Student: The target is a bacterial peptidoglycan binding-like domain-containing protein: MSNNSEIKCLQTFLKSQGVDIYPEGFVTGYFGSLTRSAVIRFQEKYRVEILAPLGLFSGTGVVGPATRIKINFFLSDG

The starting nanobody, numbered sequentially along its chain, is: QVKLQQSGGGLVQPGGSLRLSCAASESISRNNIMGWYRQAPGNQRELVATISSGGSAYYADSVKGRFTISRDNAKNTVYLQMNNLEPGDTAVYYCNLEVPRRGFKLDEYWGQGTQVTVSS

The two are predicted to dock like this:
Amino acid sequence: MSNNSEIKCLQTFLKSQGVDIYPEGFVTGYFGSLTRSAVIRFQEKYRVEILAPLGLFSGTGVVGPATRIKINFFLSDG
Amino acid sequence: QVKLQQSGGGLVQPGGSLRLSCAASESISRNNIMGWYRQAPGNQRELVATISSGGSAYYADSVKGRFTISRDNAKNTVYLQMNNLEPGDTAVYYCNLEVPRRGFKLDEYWGQGTQVTVSS
Repeated sequence: MSNNSEIKCLQTFLKSQGVDIYPEGFVTGYFGSLTRSAVIRFQEKYRVEILAPLGLFSGTGVVGPATRIKINFFLSDG
Repeated sequence: QVKLQQSGGGLVQPGGSLRLSCAASESISRNNIMGWYRQAPGNQRELVATISSGGSAYYADSVKGRFTISRDNAKNTVYLQMNNLEPGDTAVYYCNLEVPRRGFKLDEYWGQGTQVTVSS
């Protein structure tokens, strides 16, 4: 994920998930260490859906296909 | 097209209180963030407070303990209670709505602005 507008959407989404996920809440458009940590927390909260199918226990901090699917599920308006 | 209608604001003495309101023209069932930004003359627009549709709030350090953001999702309205106002709080306050969308898109909406002046 390298597009500034997509990163802003990601950061806004992570912010909407609460302080437990993204305590800093910055929407900068740049994927830095704080955003990566928030992605890890998100992936670990949804470990069963994102990480377990990949055979992983710990969050990767990389917004790959499984993470995108879960995020897009939340962004669906029904 | 979502429109944000602001109300409140005005002139107040230091130490006083004001409450700002901002109503969205439509119900937004999707995950979203509403909030308030402010801009004083000669400055860049800065974040004051935001609140997610789930109720999580964020505050700028300069307003923590003095301002409280809340929202009524049934009325599509966000409120900013501003207590113990200081001259440094003088600014135009803008309501904001951000709606992240499928495909990693972001819809952003802004209110018209409301002047808040804190002067003795």

Tutor: All the structures and binding outcomes here are computational estimates, and none has been measured.

Student: Hypothetically, would I33V make this binder worse or better at binding the target?

Tutor: Much worse, by prediction. The binder's I33, in CDR1, rests against T12, K15 and S16 on a target helix. Valine keeps the branched shape with one carbon less, yet the variant has no reliable docking position. That carbon may matter in these surroundings, though the contacts don't explain so large a loss. The starting design remains the baseline.

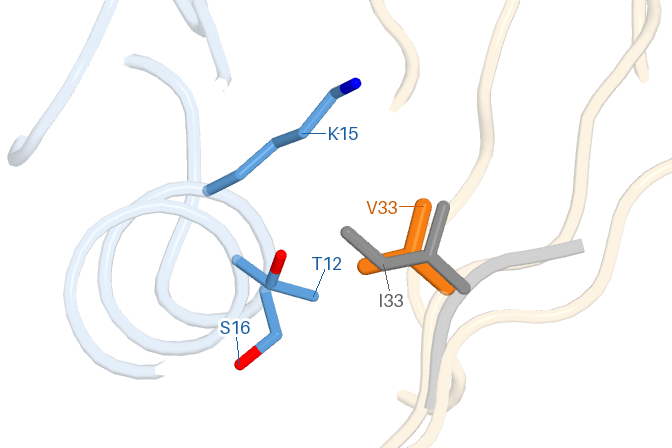
I33V beside target T12, K15 and S16, with the old side chain gray, the new one orange and target residues blue. Only one of the repeated predictions is pictured each time, with dashes for its possible hydrogen bonds; the text counts only contacts that most of the models share.

Student: True or false: I33P/R102G/F104H makes it a weaker binder.

Tutor: True, it is predicted to be far weaker, with no dependable pose. In the baseline's CDR3, R102 lies against target N72 and L75, while F104 nestles among target M1, E6, L10, R68, I71 and N72. Glycine removes a side chain, histidine is smaller and more polar than phenylalanine, and proline constrains the CDR1 backbone. Any of these could be responsible.

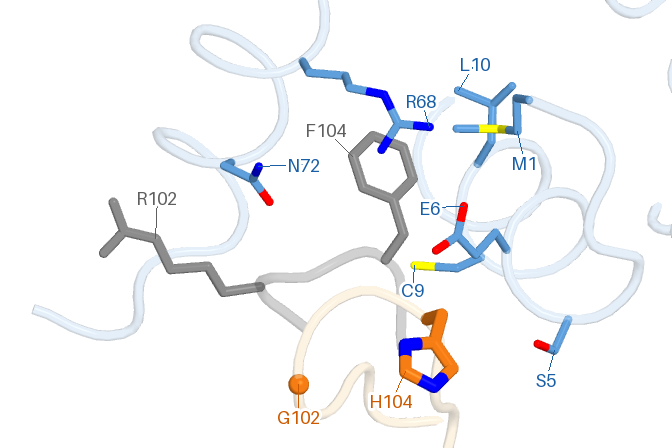
F104H and R102G overlaid on the baseline pose, near target E6, L10, R68 and N72.

Student: How's binding affected by I33L/T50V/R102S?

Tutor: Very negatively in the prediction, and no convincing complex forms. The binder's T50, in CDR2, hydrogen-bonds to target K15, which valine cannot do without a hydroxyl. Leucine also reshapes position 33, and serine lacks the reach of R102. Their effects can't be separated.

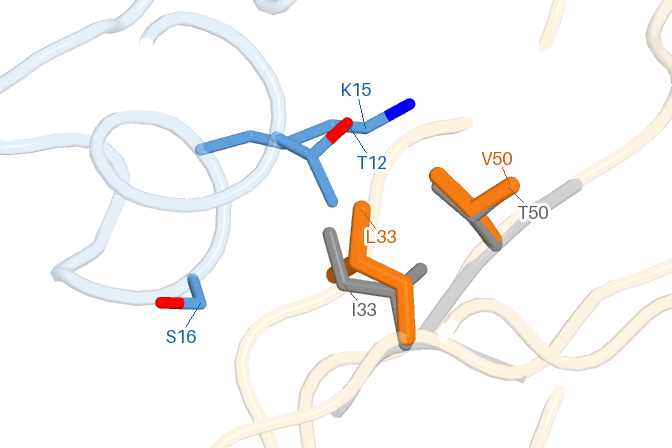
I33L and T50V overlaid on the baseline pose, beside target T12, K15 and S16.

Student: Does I33V/R101Y/F104Y leave binding unchanged?

Tutor: No, predicted binding falls sharply, and the docking becomes uncertain. The binder's R101 only grazes target C9 and L75, whereas F104 is closely surrounded. Since I33V alone already does comparable damage, this says little about either tyrosine.

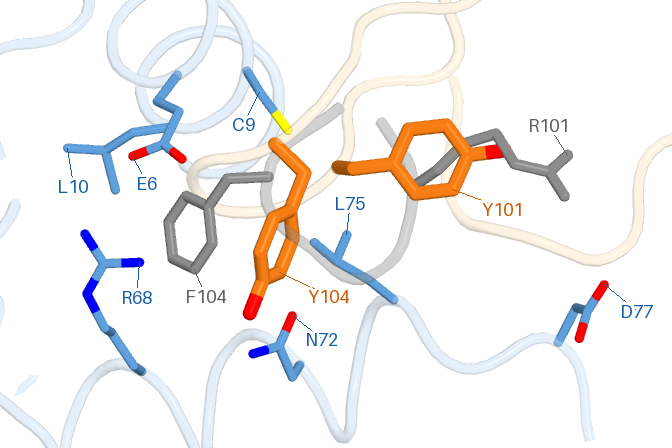
F104Y and R101Y overlaid on the baseline pose, near target C9, L10, N72 and L75.

Student: Suppose someone swapped in Y58R/R101K/K105D. Would that be an upgrade?

Tutor: No, the prediction is more of a wash. The binder's Y58, in CDR2, lies against target K15, V19 and P23 through G25, and hydrogen-bonds to the backbone of Y22. Arginine covers less of that patch but bonds to the target backbone at K15 and Y22.

In CDR3, K101 meets target G78, and position 105 still just brushes target C9. The binder's R102 gains a salt bridge to target D77 and a backbone bond to S76, while its G103 loses a backbone bond to target N72. Gains and losses seem to cancel, so the baseline stays.

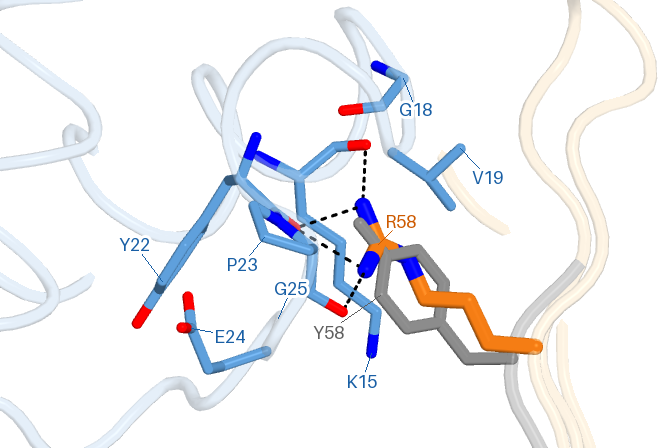
Y58R beside target K15, V19, Y22, P23, E24 and G25.

Student: What's the binding verdict on N31G/I33G/S56T?

Tutor: Unfavorable: much weaker computed binding. The binder's N31 loses its hydrogen bond to target S16, and G33 scarcely reaches target T12. Position 56 remains marginal, near target V19. The glycines probably strip away too much of CDR1's contact surface, and a new contact between the binder's F104 and target V63 doesn't compensate.

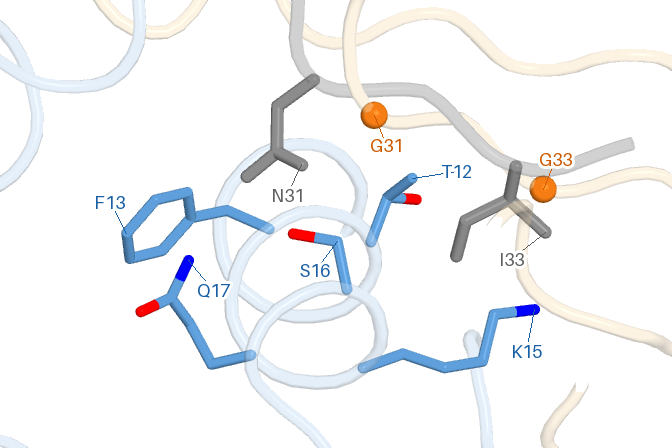
I33G and N31G beside target T12, F13, K15, S16 and Q17.

Student: Hypothetically, would A57S/R102D/F104Y make binding worse or better?

Tutor: Far worse, according to the model, which can't place the binder reliably. The binder's A57 has no consistent contact, so suspicion falls on CDR3. Aspartate shortens position 102 and reverses its charge beside target N72 and L75, while tyrosine adds a hydroxyl at 104.

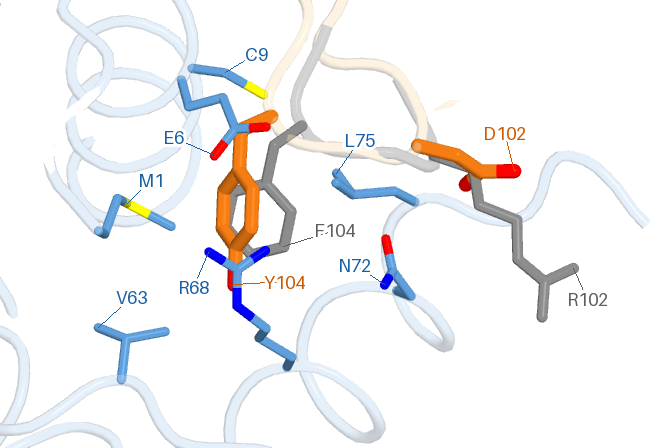
F104Y and R102D overlaid on the baseline pose, near target E6, R68, N72 and L75.

Student: True or false: E98Q/R101W/R102N weakens binding.

Tutor: True, the predicted loss is large, with no settled pose. The binder's E98 is only fleetingly near target T12, and R101 is peripheral too. Asparagine may be too short to replace R102 along target L75, but the bulky tryptophan could also disturb the loop.

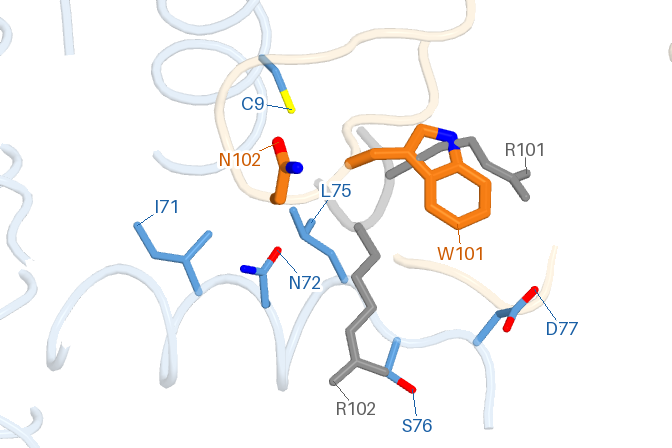
R102N and R101W overlaid on the baseline pose, near target C9, N72, L75 and S76.

Student: How's binding affected by F104Y alone?

Tutor: Negatively, by a wide predicted margin. One added hydroxyl is enough to leave the complex without a trustworthy pose. The binder's F104 sits between target helices, against the hydrophobic L10 and I71. I infer that this site has little room for an extra atom, or no good partner for a buried polar group.

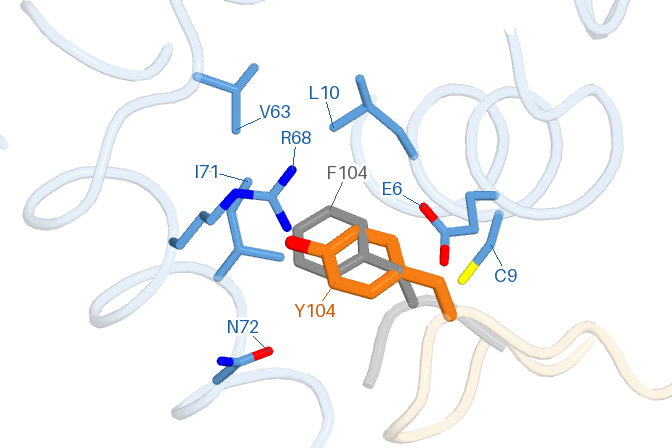
F104Y among target E6, C9, L10, V63, R68, I71 and N72.

Student: Does N31F/K105P/L106F leave binding unchanged?

Tutor: No, modelled binding drops steeply, and the binder docks differently. Its L106 normally lies on target K8, C9 and T12, but F106 meets target Y30, G32 and S33 instead. Neither F31 nor P105 keeps a stable contact. Proline or the larger ring at 106 may upset CDR3, and the changed pose reveals little about F31 at the original site.

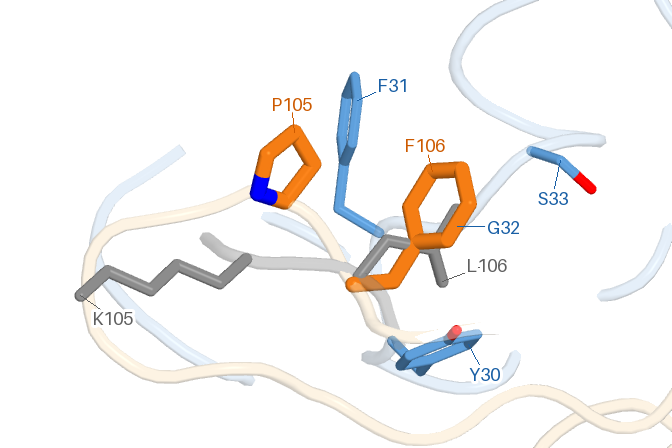
L106F and K105P near target Y30, F31, G32 and S33, with the baseline binder overlaid on the variant's pose.

Student: Suppose someone swapped in E98L. Would that be an upgrade?

Tutor: No, predicted binding stays about level. The binder's glutamate skims target T12, and leucine skims T12 and V27. Neither engages much, which may be why removing the charge matters so little. It isn't kept.

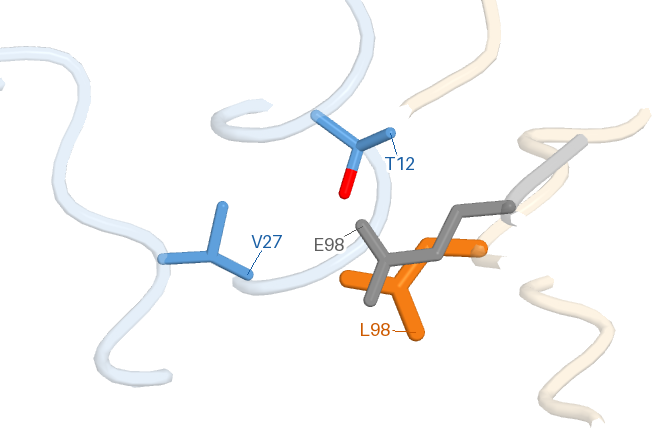
E98L near target T12 and V27.

Student: What's the binding verdict on Y58N?

Tutor: Indifferent: no real predicted change. The binder gives up the ring's broad packing and its bond to target Y22, but asparagine hydrogen-bonds to target K15 and the backbone of E24. Elsewhere, the binder's N31 gains bonds to target Q17 and the F74 backbone, and its R101 to target S76. An aromatic ring seems dispensable at 58, but the baseline is unchanged.

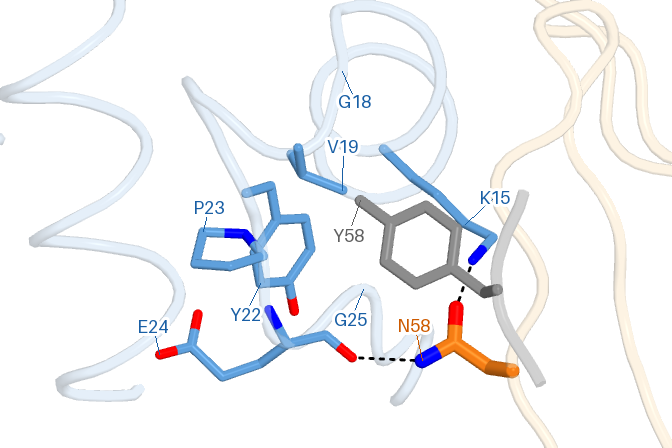
Y58N beside target K15, V19, Y22, P23, E24 and G25.

Student: Hypothetically, would N31Y/A57P/P100Y make binding worse or better?

Tutor: Worse, and greatly so in the prediction, with no clear docking arrangement. The binder's P100 fits against target T12, F13 and L75. Tyrosine there could crowd the site and relax a bend that proline holds in CDR3. However, N31's bond to target S16 is also at stake, and proline could strain CDR2, so the cause is open.

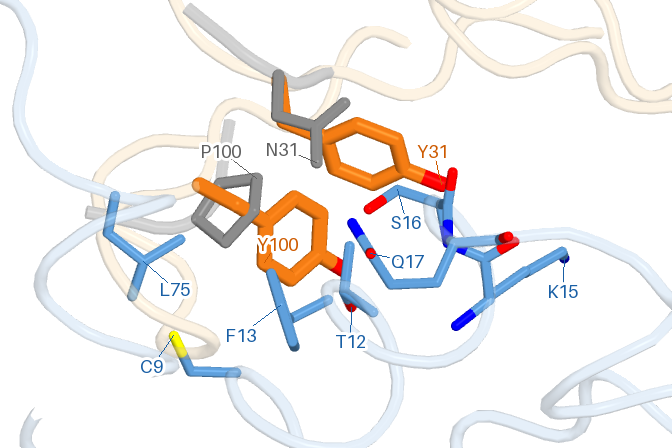
P100Y and N31Y overlaid on the baseline pose, near target T12, F13, S16 and L75.

Student: True or false: R102T/K105E/L106Y makes it a weaker binder.

Tutor: True, it is expected to be much weaker, and its placement is unresolved. The binder's K105 hardly engages the target. Likelier causes are the shortened side chain at 102, and a large polar ring replacing the compact L106 against target K8, C9 and T12.

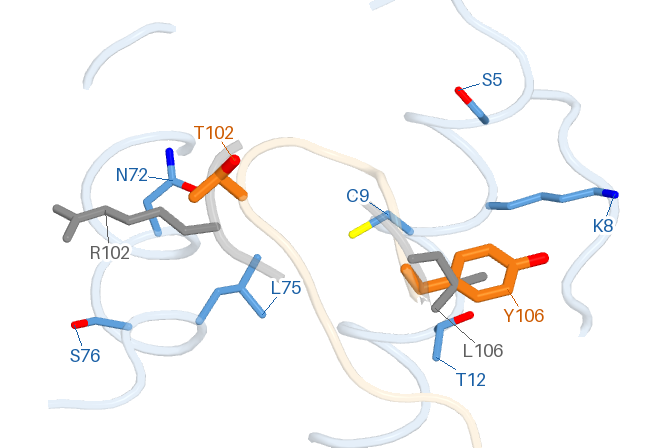
L106Y and R102T overlaid on the baseline pose, near target K8, C9, T12, N72 and L75.

Student: How's binding affected by I28V?

Tutor: Positively: predicted binding improves, and this becomes the baseline. Neither residue at this CDR1 position makes a lasting target contact. The nearby N31, though, now packs against target F13 and hydrogen-bonds to Q17 and the backbone of F74. The smaller side chain may let the loop settle differently, although similar bonds appear with Y58N without a gain, so they aren't the whole explanation.

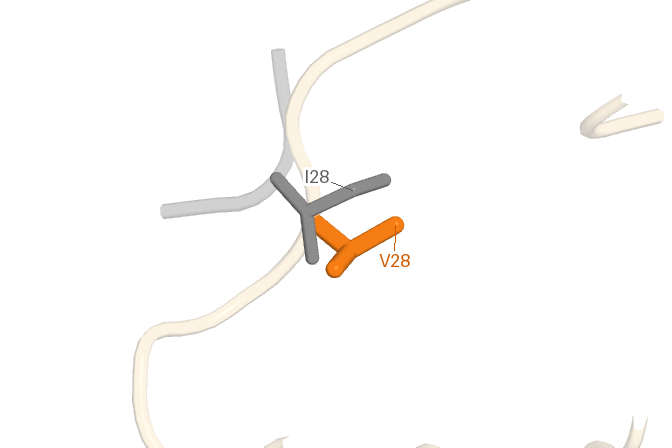
I28V, with no target residue close enough to be drawn.

Student: Does N32S/I33V/S52T leave the new baseline's binding unchanged?

Tutor: No, computed binding goes up, and all three mutations carry forward. In the binder's CDR2, S52 touches target S16, and threonine, with its added methyl, reaches K15 too. Position 33 shifts from target K15 and S16 to T12 and K15, and position 32 loses its faint touch on S16. Meanwhile, the binder's N31 lets go of target F13 and Q17, and its Y58 of target P23.

I33V is very damaging in the starting design, so its effect evidently depends on its surroundings. T52 may fill space that valine leaves, but no variant tests that alone.

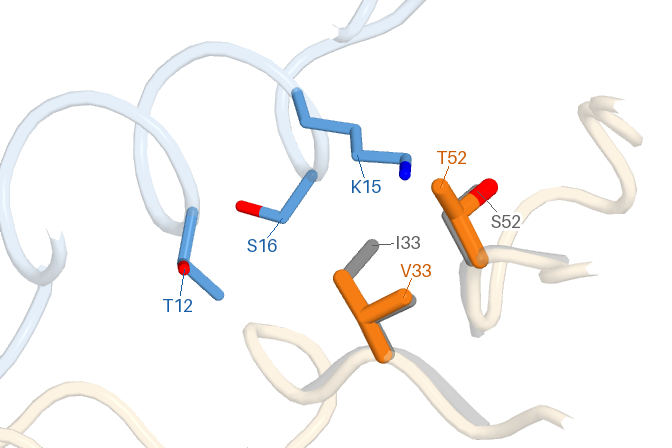
I33V and S52T beside target T12, K15 and S16.

Student: Suppose someone swapped in N31F/S56N/E98L. Would that be an upgrade?

Tutor: Yes, a predicted upgrade, and it is the new baseline. The binder's N31 touches target L75 and bonds to the F74 backbone. Phenylalanine trades that bond for packing against target F13, S16, F74 and L75, a largely hydrophobic patch that suits a ring. The binder's N56 now rests on target V19, which serine only grazes, and L98 remains peripheral. F31 is a plausible main contributor, but it isn't isolated, and it also appears in the much weaker variant with K105P/L106F.

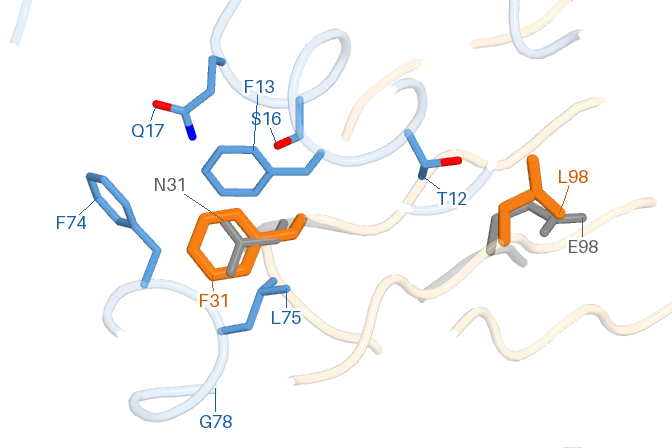
N31F and E98L near target T12, F13, S16, F74 and L75.

Student: What's the binding verdict on N56F/R102Q/E108W?

Tutor: Unfavorable: far weaker predicted binding, without a credible pose. Glutamine removes the charge and some length from the binder's R102, which now lies along target N72, L75 and S76. Large rings also replace N56, beside target V19, and E108, at the fringe near target K8. Either crowding or the lost arginine could explain it.

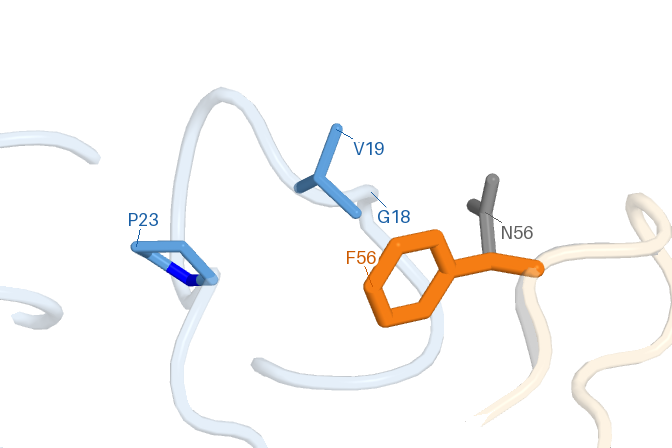
N56F overlaid on the baseline pose, near target G18, V19 and P23.

Student: Hypothetically, would R30G/Y58R/F104D make binding worse or better?

Tutor: Much worse in the model, which finds no secure docking position. The binder's R30 and Y58 touch the target only lightly in this baseline. F104D is the likeliest cause, since it replaces a well-enclosed ring with a short, charged group near target L10, V63, I71 and the acidic E6.

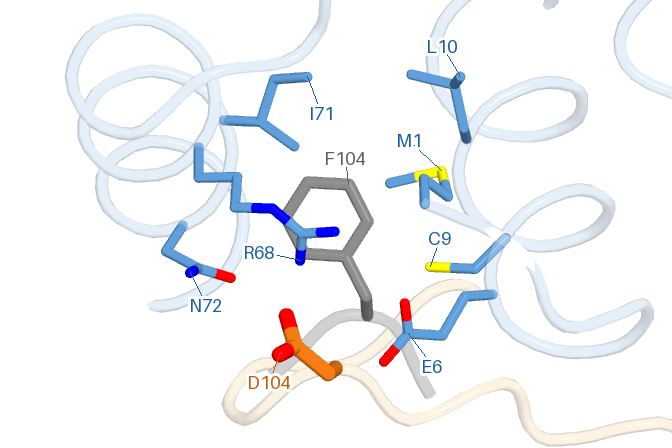
F104D overlaid on the baseline pose, among target E6, L10, R68, I71 and N72.

Student: Which design comes out best overall?

Tutor: The one carrying I28V/N31F/N32S/I33V/S52T/S56N/E98L. It has a confidently modelled interface and is predicted to bind far better than the start. Its sequence is: QVKLQQSGGGLVQPGGSLRLSCAASESVSRFSVMGWYRQAPGNQRELVATITSGGNAYYADSVKGRFTISRDNAKNTVYLQMNNLEPGDTAVYYCNLLVPRRGFKLDEYWGQGTQVTVSS

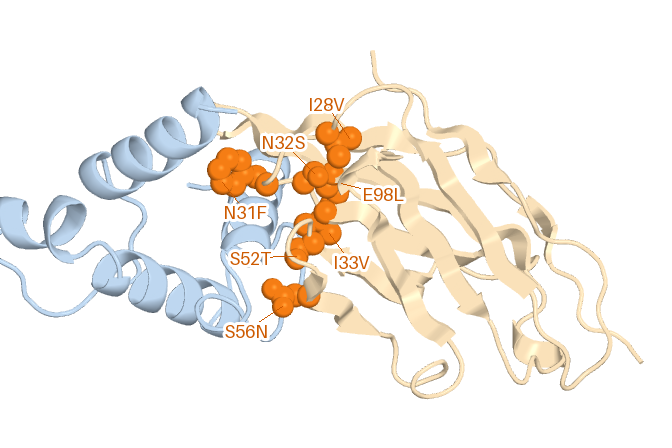
The final complex, with the target pale blue, the binder pale orange and side chains that differ from the start as orange spheres.

Student: So what does this target want from a binder?

Tutor: The predictions favor a CDR3 that keeps its close fit to the target's helices. The clearest case is the binder's F104, an unsubstituted aromatic ring against target L10, V63 and I71, where even tyrosine is costly. Around it, the binder's compact P100 meets target T12, F13 and L75, its G103 backbone bonds to target N72, and its L106 covers target K8, C9 and T12. They also favor the long R102 along target N72, L75 and S76. Every variant replacing it fares much worse, though always with other mutations.

In CDR1 and CDR2, the favored design places F31 on the target's F13, F74 and L75 patch, with the small branched V33 and T52 against target K15. The binder's T50 supplies a hydroxyl for that lysine, and its N56 rests on target V19. The smaller V28 seems to help indirectly, while binder positions 58 and 98 tolerate the quite different side chains tried.

The predictions argue against polar groups at binder position 104 and against shortening 33 in the starting design on its own. Less conclusively, they disfavor glycines at 31 and 33, shorter side chains at 102, and bulky rings at 100 or 106.